Student: The target is a DUF4352 domain-containing protein from Thermomonosporaceae.

Its sequence: MRRALIAGLSLLTAATAACSGGDDPPRYDTPARTARPSETPLPYRETRLGELAYTVMAVRTGIKEVIGSHGSIPAEGQYVRVRLLIDNRGRDRHQFVPSRQTLVTADGRAHRPDHDAMSVSRAVTGAQTLAREERRELDLWFEIPAAATVRALRITGDTTSSALGDQVSGAPADTARTVDIPL

The starting minibinder: MTEKEAVEKALKRAEEEGNKKKARGLKLALAIVEDEEEDEDVIPENFYEPATAYFSELITNVLRRYAKKHGKRLFVINGEDDEVIFFIEKL

In silico complex, binder last:
């Protein structure tokens, strides 16, 4: 413990310690706008649904295959990757469930996340807990027809465990709330 | 199994596999858990540690508790190439 603490504190404080110079990691008062290759960055625009605030950081369309460490999966049409920031502005613990979100194409059809692309890319697929004031940034992968164009990310709110108090109070469990984030 | 024991086991596996990024994140998590047992010491105000995404929920839980204890917030980024980046930020 003592050597690990000293090394960790000394390394973090002396070598990497919040110095403003050098290759410091990004600081996040707002979501980073740095695009990955071939992404289309979006203007920062929060969309709230309940206590969670959602920001689509970037979108990449026209992806022909998902490449992972254990193989690749070609698209039948195209893959779309959406990079999403989720900010819990509340005091209660919430869950974000990737499989409940849909990508809406210009023809109005909604597409669920592609499970295999999520798996191969090692995107998080299970429910993600956001405790009080926590933030998370993650990827969602969809497959849509080759000629389709994206219109919006449809967010389904935390309806199953939005708060422990809500479940105890008997809030209706079947009430689904959605909001569309224009893409 | 205790959280410390889980972190120790995961660290041993990461070291046996030669996975340096995972081992680094787990060494940090272990240091925090052990610090909690011995009373807290001064810890940097803005803390940053890249780690691999290998079962990052164990590290997340340790860092969440740490952030809460110190009046800070946790930001988790699932990066490219199987990396998970943790920020412990001022509120």
């Amino acid at each position: 413990m003592r050597r690990a603490l000293i090394a960790g504190l000394s390394l973090l404080t002396a070598a990497t310690a919040a110095c403003s110079g050098g290759d410091d990691p990004p600081r996040y008062d707002t979501p980073a706008r740095t695009a990955r290759p071939s992404e289309t960055p979006l203007p920062y625009r929060e969309t709230r649904l309940g206590e969670l605030a959602y920001t689509v950081m970037a979108v990449r369309t026209g992806i022909k295959e998902v490449i992972g460490s254990h193989g690749s999966i070609p698209a039948e049409g195209q893959y779309v990757r959406v990079r999403l920031l989720i900010d819990n502005r509340g005091r209660d613990r919430h869950q974000f469930v990737p499989s409940r979100q849909t990508l809406v194409t210009a023809d109005g059809r909604a597409h669920r996340p592609d499970h295999d692309a999520m798996s191969v890319s090692r995107a998080v697929t299970g429910a993600q807990t956001l405790a009080r004031e926590e933030r998370r940034e993650l990827d969602l992968w969809f497959e849509i027809p080759a000629a389709a164009t994206v219109r919006a990310l449809r967010i389904t709110g935390d309806t199953t465990s939005s708060a422990l108090g809500d479940q105890v109070s008997g809030a209706p469990a079947d009430t689904a709330r959605t909001v569309d984030i224009p893409l | 199994m205790t959280e410390k024991e889980a972190v120790e086991k995961a660290l041993k596996r990461a070291e046996e596999e030669g996975n340096k990024k995972k081992a680094r994140g787990l060494k940090l998590a272990l240091a925090i858990v052990e610090d909690e047992e011995e009373d807290e010491d001064v810890i940097p105000e803005n803390f940053y540690e890249p780690a691999t995404a290998y079962f990052s929920e164990l590290i997340t839980n340790v860092l969440r508790r740490y952030a809460k204890k110190h009046g800070k917030r946790l930001f988790v980024i699932n990066g490219e190439d199987d990396e998970v980046i943790f920020f412990i930020e001022k509120l």

Tutor: Every structure and outcome here is a computed prediction, with no experiment behind it.

Student: What does Glu38→Arg/Phe47→Trp do to affinity for the target?

Tutor: It leaves predicted affinity about the same, so the starting design stays. Neither binder position, 38 in the second helix or 47 in a loop, holds a steady target contact before or after.

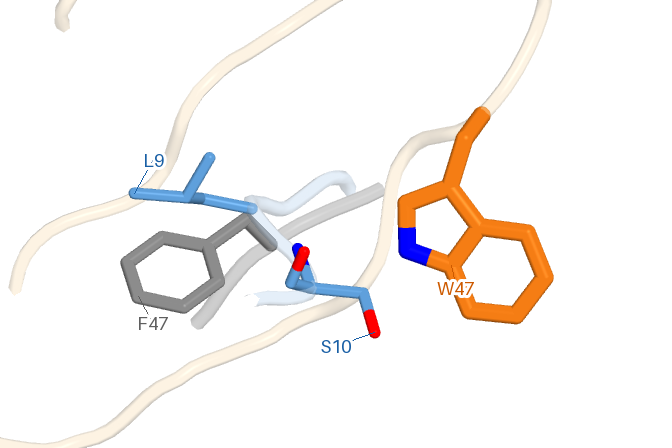
Phe47→Trp near target Leu9 and Ser10, with the old binder overlaid on the new pose (old side chain gray, new orange, target residues blue). In every panel, a dashed line is a polar contact in that particular model; the text follows the consensus of the predictions, so the two can differ.

Student: Does Leu74→Tyr/Asp82→Trp improve or worsen binding?

Tutor: It worsens predicted binding greatly and is dropped. Binder Leu74, in the second strand, rests against target Glu134 and pairs backbones with target Arg135, while binder loop residue Asp82 lies against target Arg122. The variant has no reliable pose. Either bulkier ring might crowd the interface, but that is inference.

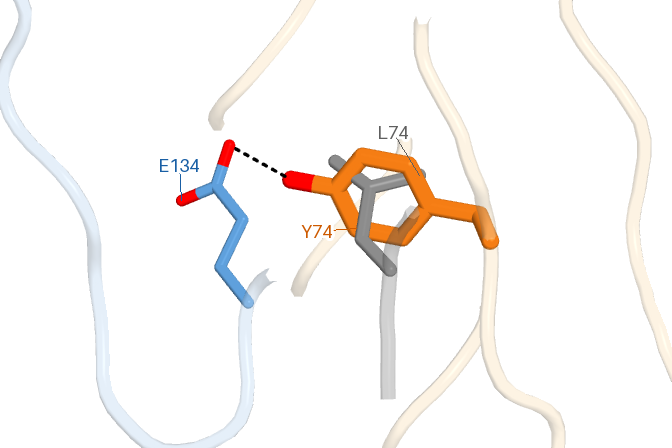
Leu74→Tyr beside target Glu134.

Student: I only have budget for variants that improve binding. Does Ile43→Tyr/Arg64→His qualify?

Tutor: It doesn't; predicted binding falls sharply. Binder Arg64, in the third helix, touches target Ala131 and forms a salt bridge with target Glu134. Histidine, usually uncharged, still reaches both but replaces the bridge with a hydrogen bond. That may be the cost, though binder loop position 43, off the interface throughout, also changes.

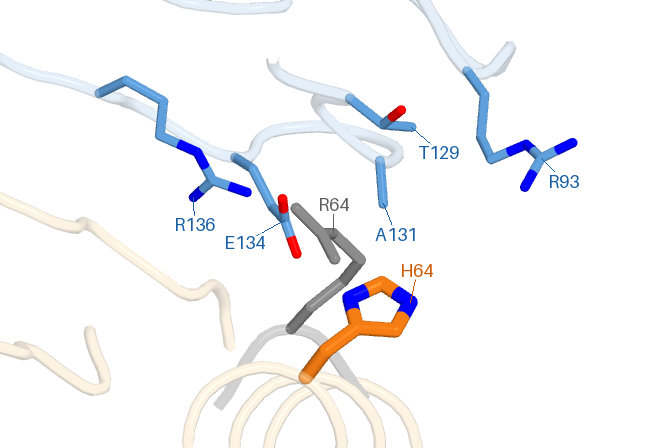
Arg64→His among target Arg93, Ala131, Glu134 and Arg136.

Student: Does Glu34→Asp/Glu80→Thr enhance binding?

Tutor: No, modelled binding is essentially unaltered, and neither swap is kept. Binder position 34, in the second helix, has no steady partner either way. Binder Glu80, in the second strand, forms a salt bridge with target Arg36, which threonine only grazes, so that bridge seems dispensable.

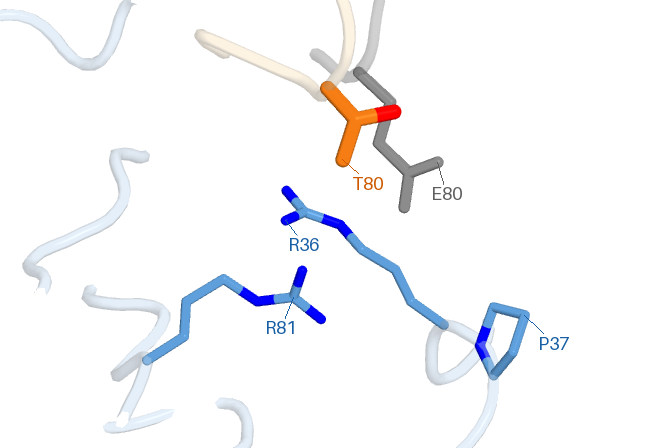
Glu80→Thr near target Arg36, Pro37 and Arg81.

Student: I'm deciding whether to order Ala51→Leu/Asp82→Gly. Does it bind better or worse?

Tutor: Better, by prediction, and it becomes the best design so far. Binder position 51, in the first strand, makes no steady contact either way. Where Asp82 leaned on target Arg122, glycine just brushes it and Ser121. The pose shifts: binder Asp81 gains hydrogen bonds to the backbones of target Ser69 and Ser121, while binder Glu80 loses its bridge to target Arg36. Glycine may let the loop settle closer, though neither swap is isolated.

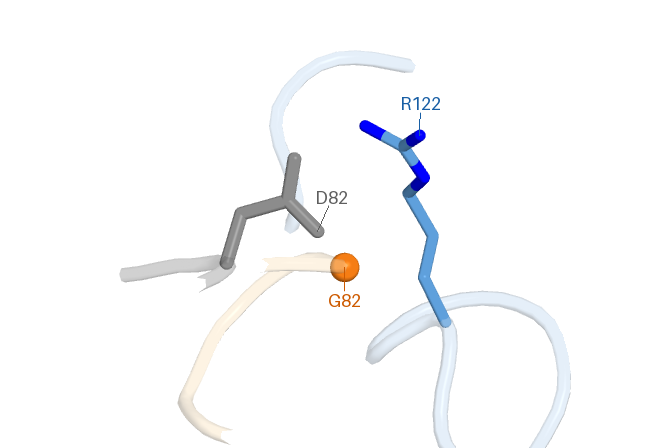
Asp82→Gly beside target Arg122.

Student: On that design, what does Asn78→Glu/Asp81→Glu do to affinity?

Tutor: It reduces predicted affinity and is discarded. In the binder's second strand, Glu78 keeps asparagine's contacts with target Val124, Glu137 and Leu138 and adds a salt bridge to target Arg136. But the longer side chain at binder position 81 merely rests on target Gly68, and the hydrogen bonds to target Ser69, Ser121 and Arg122 disappear. That loss plausibly outweighs the new bridge.

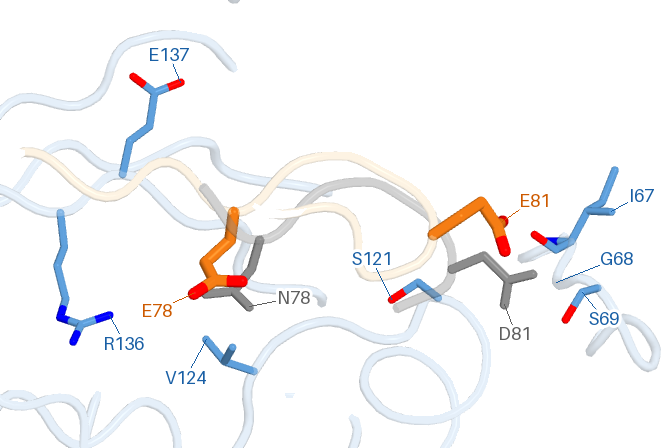
Asn78→Glu/Asp81→Glu with target Gly68, Ser69, Ser121 and Arg136.

Student: Can you tell me whether Asp35→Tyr/Arg64→Ile improves or worsens binding?

Tutor: It worsens computed binding, so it isn't kept. Binder position 35, in the second helix, stays off the interface. Isoleucine at 64 still touches target Ala131 but cannot form a salt bridge with target Glu134. Both replacements of binder Arg64 lose that bridge, suggesting that its positive charge matters.

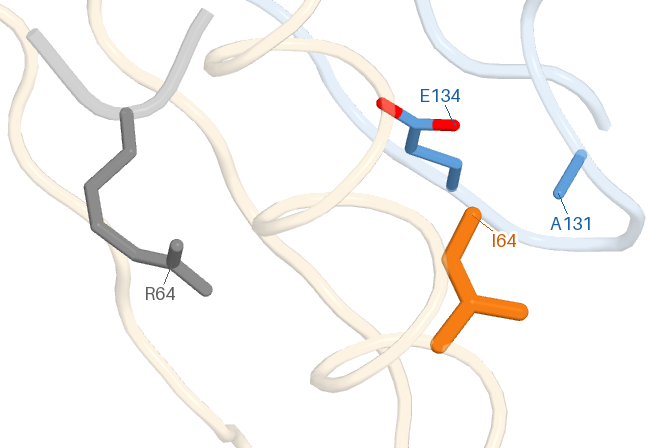
Arg64→Ile near target Ala131 and Glu134, with the old binder overlaid on the new pose.

Student: Does Phe75→Ile/Phe87→Val qualify for my budget?

Tutor: It doesn't; predicted binding is flat. Binder Phe75, in the second strand, lies against target Tyr28, Leu85 and Arg135 through Glu137. The smaller isoleucine keeps only Tyr28 and Arg135. Meanwhile binder Val87, in the third strand, newly reaches target Tyr28, and binder Arg73 moves its salt bridge from target Asp87 to Glu133. Gains and losses may cancel.

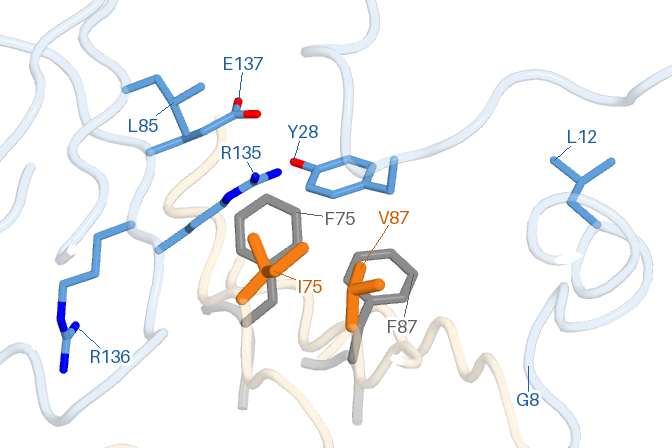
Phe75→Ile/Phe87→Val with target Tyr28, Leu85 and Arg135.

Student: Does Tyr48→Val/Pro50→Glu enhance binding?

Tutor: Yes, it enhances predicted binding, and both swaps carry forward. Neither binder position, 48 in a loop or 50 in the first strand, steadily touches the target before or after. The pose shifts and binder Phe87 meets target Thr30, but the contacts don't clearly explain this step.

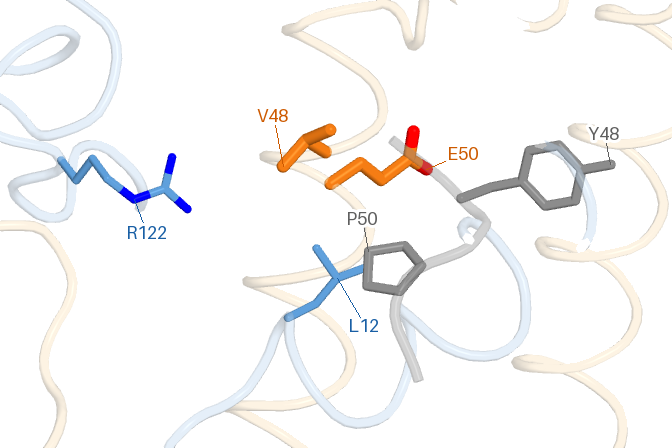
Tyr48→Val/Pro50→Glu near target Leu12 and Arg122, with the old binder overlaid on the new pose.

Student: Before I order Phe47→Glu/Thr52→Glu, does it bind better or worse than the best design so far?

Tutor: Neither; it is predicted to be about the same and isn't adopted. Binder position 47 remains without a partner. In the binder's first strand, Glu52 forms a salt bridge with target Arg122 where threonine had no steady contact, yet no benefit shows.

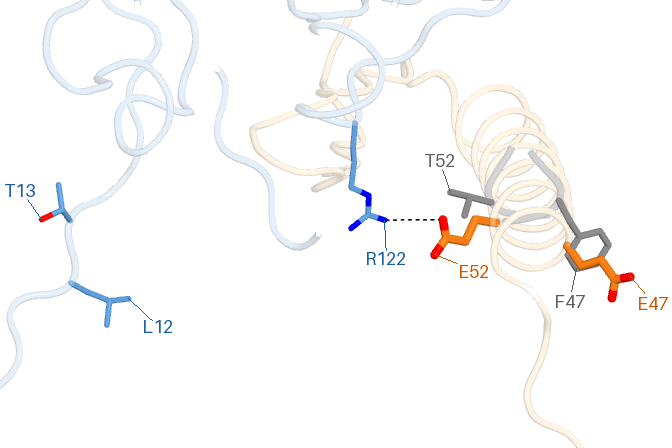
Phe47→Glu/Thr52→Glu near target Leu12, Thr13 and Arg122.

Student: What does Thr52→Glu/Tyr54→Glu do to affinity?

Tutor: It leaves expected affinity alone, so the design stays as it is. The bridge from binder Glu52 to target Arg122 appears again, binder position 54 in the same strand has no steady contact either way, and binder Phe87 leaves target Thr30. Perhaps the bridge barely repays the cost of pulling its charges from water.

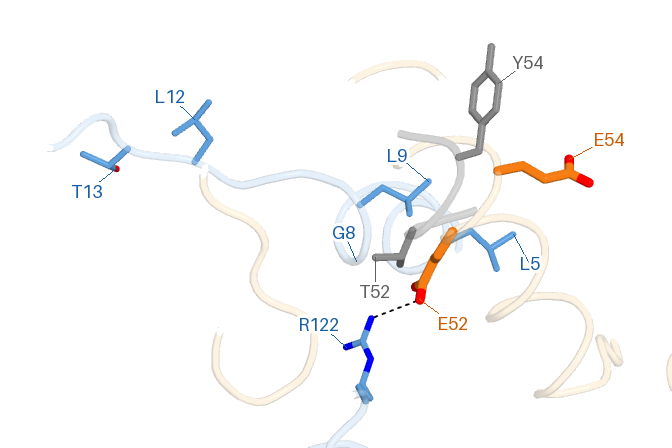
Thr52→Glu/Tyr54→Glu near target Leu9, Leu12 and Arg122.

Student: Does Asn46→Val/Phe47→Glu improve or worsen binding?

Tutor: Neither; the prediction looks neutral, and the swaps are set aside. Both binder loop positions lack lasting target contacts before and after, which fits that result.

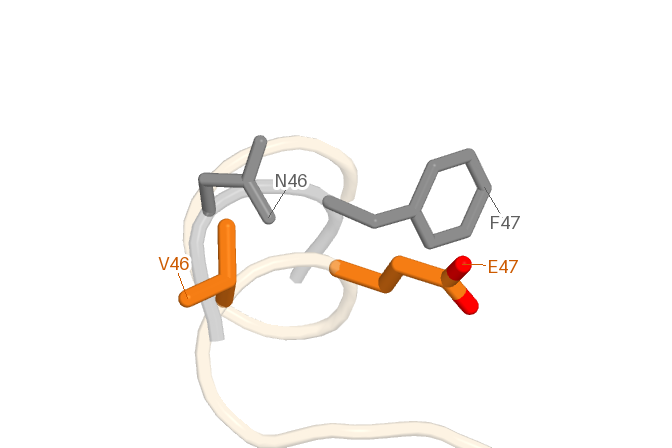
Asn46→Val/Phe47→Glu, with no target residue close enough to draw.

Student: Does Ile32→Val/Val84→Ile earn a place in my budget?

Tutor: It doesn't; modelled binding is flat. Shortening binder Ile32, in the second helix, removes its contact with target Leu5. Binder Val84, in the third strand, skims target Ala14, and isoleucine skims Thr13 too. These conservative swaps seem to affect only peripheral contacts.

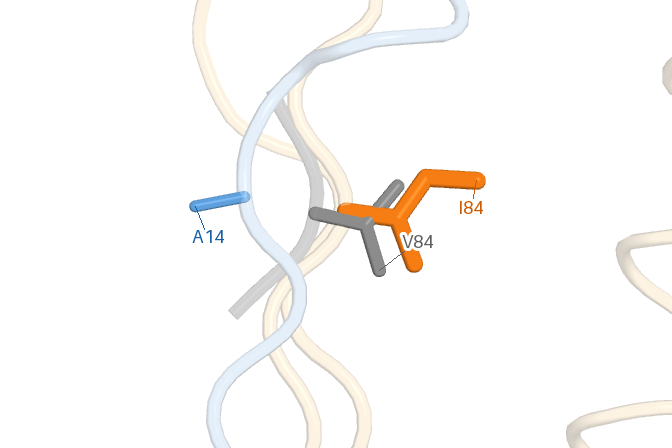
Val84→Ile beside target Ala14.

Student: Does Phe55→Arg/Phe75→Ile enhance binding?

Tutor: Yes, predicted binding rises, making this the best design so far. Binder loop residue Phe55 lay against target Leu9; arginine instead hydrogen-bonds to the backbone of target Arg122 and rests on Val124. Binder Ile75 retains only target Arg135 from the ring's wider contacts. As the pose shifts, binder Tyr54 gains a hydrogen bond to target Arg122, and binder Arg64 and Asn78 gain them to the backbones of target Thr129 and Glu137, respectively. Binder Glu89 loses its bridge to target Arg135. Since Phe75→Ile was part of a neutral step earlier, arginine may be the driver, but it is never tested alone.

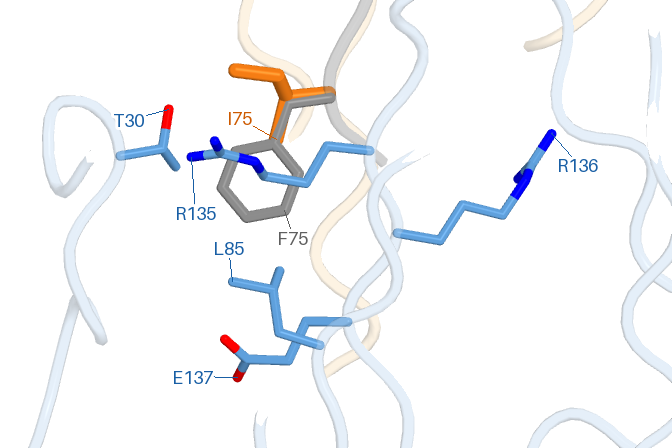
Phe75→Ile among target Thr30, Leu85, Arg135, Arg136 and Glu137.

Student: I'm considering ordering Ile75→Ala/Gly82→Met. Does it bind better or worse?

Tutor: Far worse, by prediction, so it is rejected. Beforehand, binder Ile75 sits against target Arg135, and binder Gly82 lightly touches target Ser121 and Arg122; afterwards, the binder cannot be placed reliably. Alanine may offer too little surface, methionine may crowd the loop, or both.

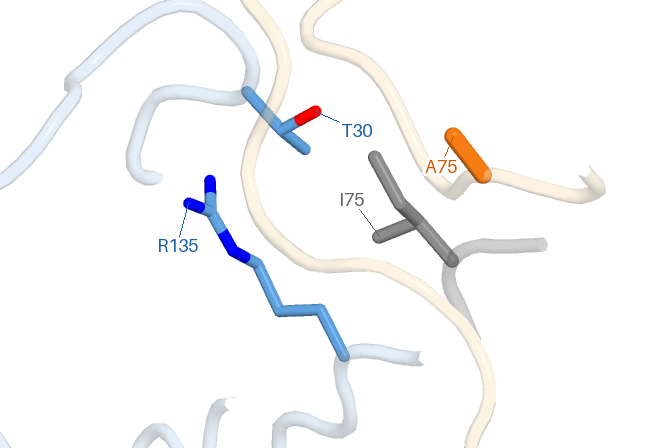
Ile75→Ala near target Thr30 and Arg135, with the variant overlaid on the earlier design's pose.

Student: Which design is best overall?

Tutor: The one carrying Tyr48→Val/Pro50→Glu/Ala51→Leu/Phe55→Arg/Phe75→Ile/Asp82→Gly. It is predicted to bind far better than the start, with a confidently modelled interface.

Its sequence: MTEKEAVEKALKRAEEEGNKKKARGLKLALAIVEDEEEDEDVIPENFVEELTAYRSELITNVLRRYAKKHGKRLIVINGEDGEVIFFIEKL

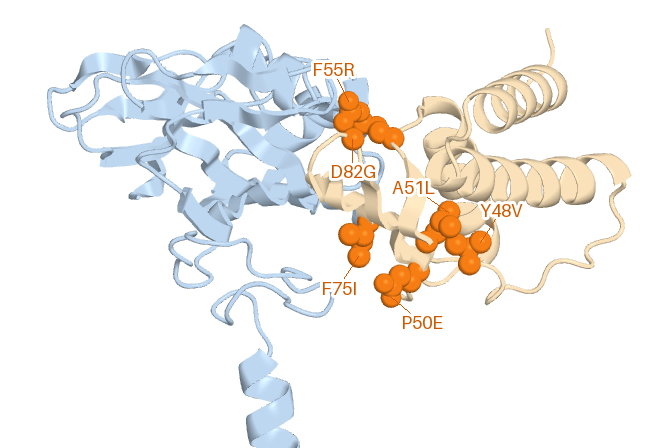
The final complex, with the target pale blue, the binder pale orange and side chains that differ from the start as orange spheres.

Student: What does this target want from a binder?

Tutor: The predictions favor a binder strand whose Leu74, Val76 and Asn78 pair backbones with target Arg135 and Glu137, with a substantial hydrophobic side chain, isoleucine or phenylalanine, at 75. Around that strand, they favor binder Arg64 for its salt bridge to target Glu134, binder Arg55 reaching the backbone of target Arg122, and a compact binder loop of Asp81 and Gly82 beside target Ser121.

They argue against bulk at binder positions 74 and 82, alanine at 75, glutamates at 78 and 81 together, and losing the charge at 64, although each warning comes from paired swaps. Extra salt bridges to the target's arginines bring no dependable predicted gain.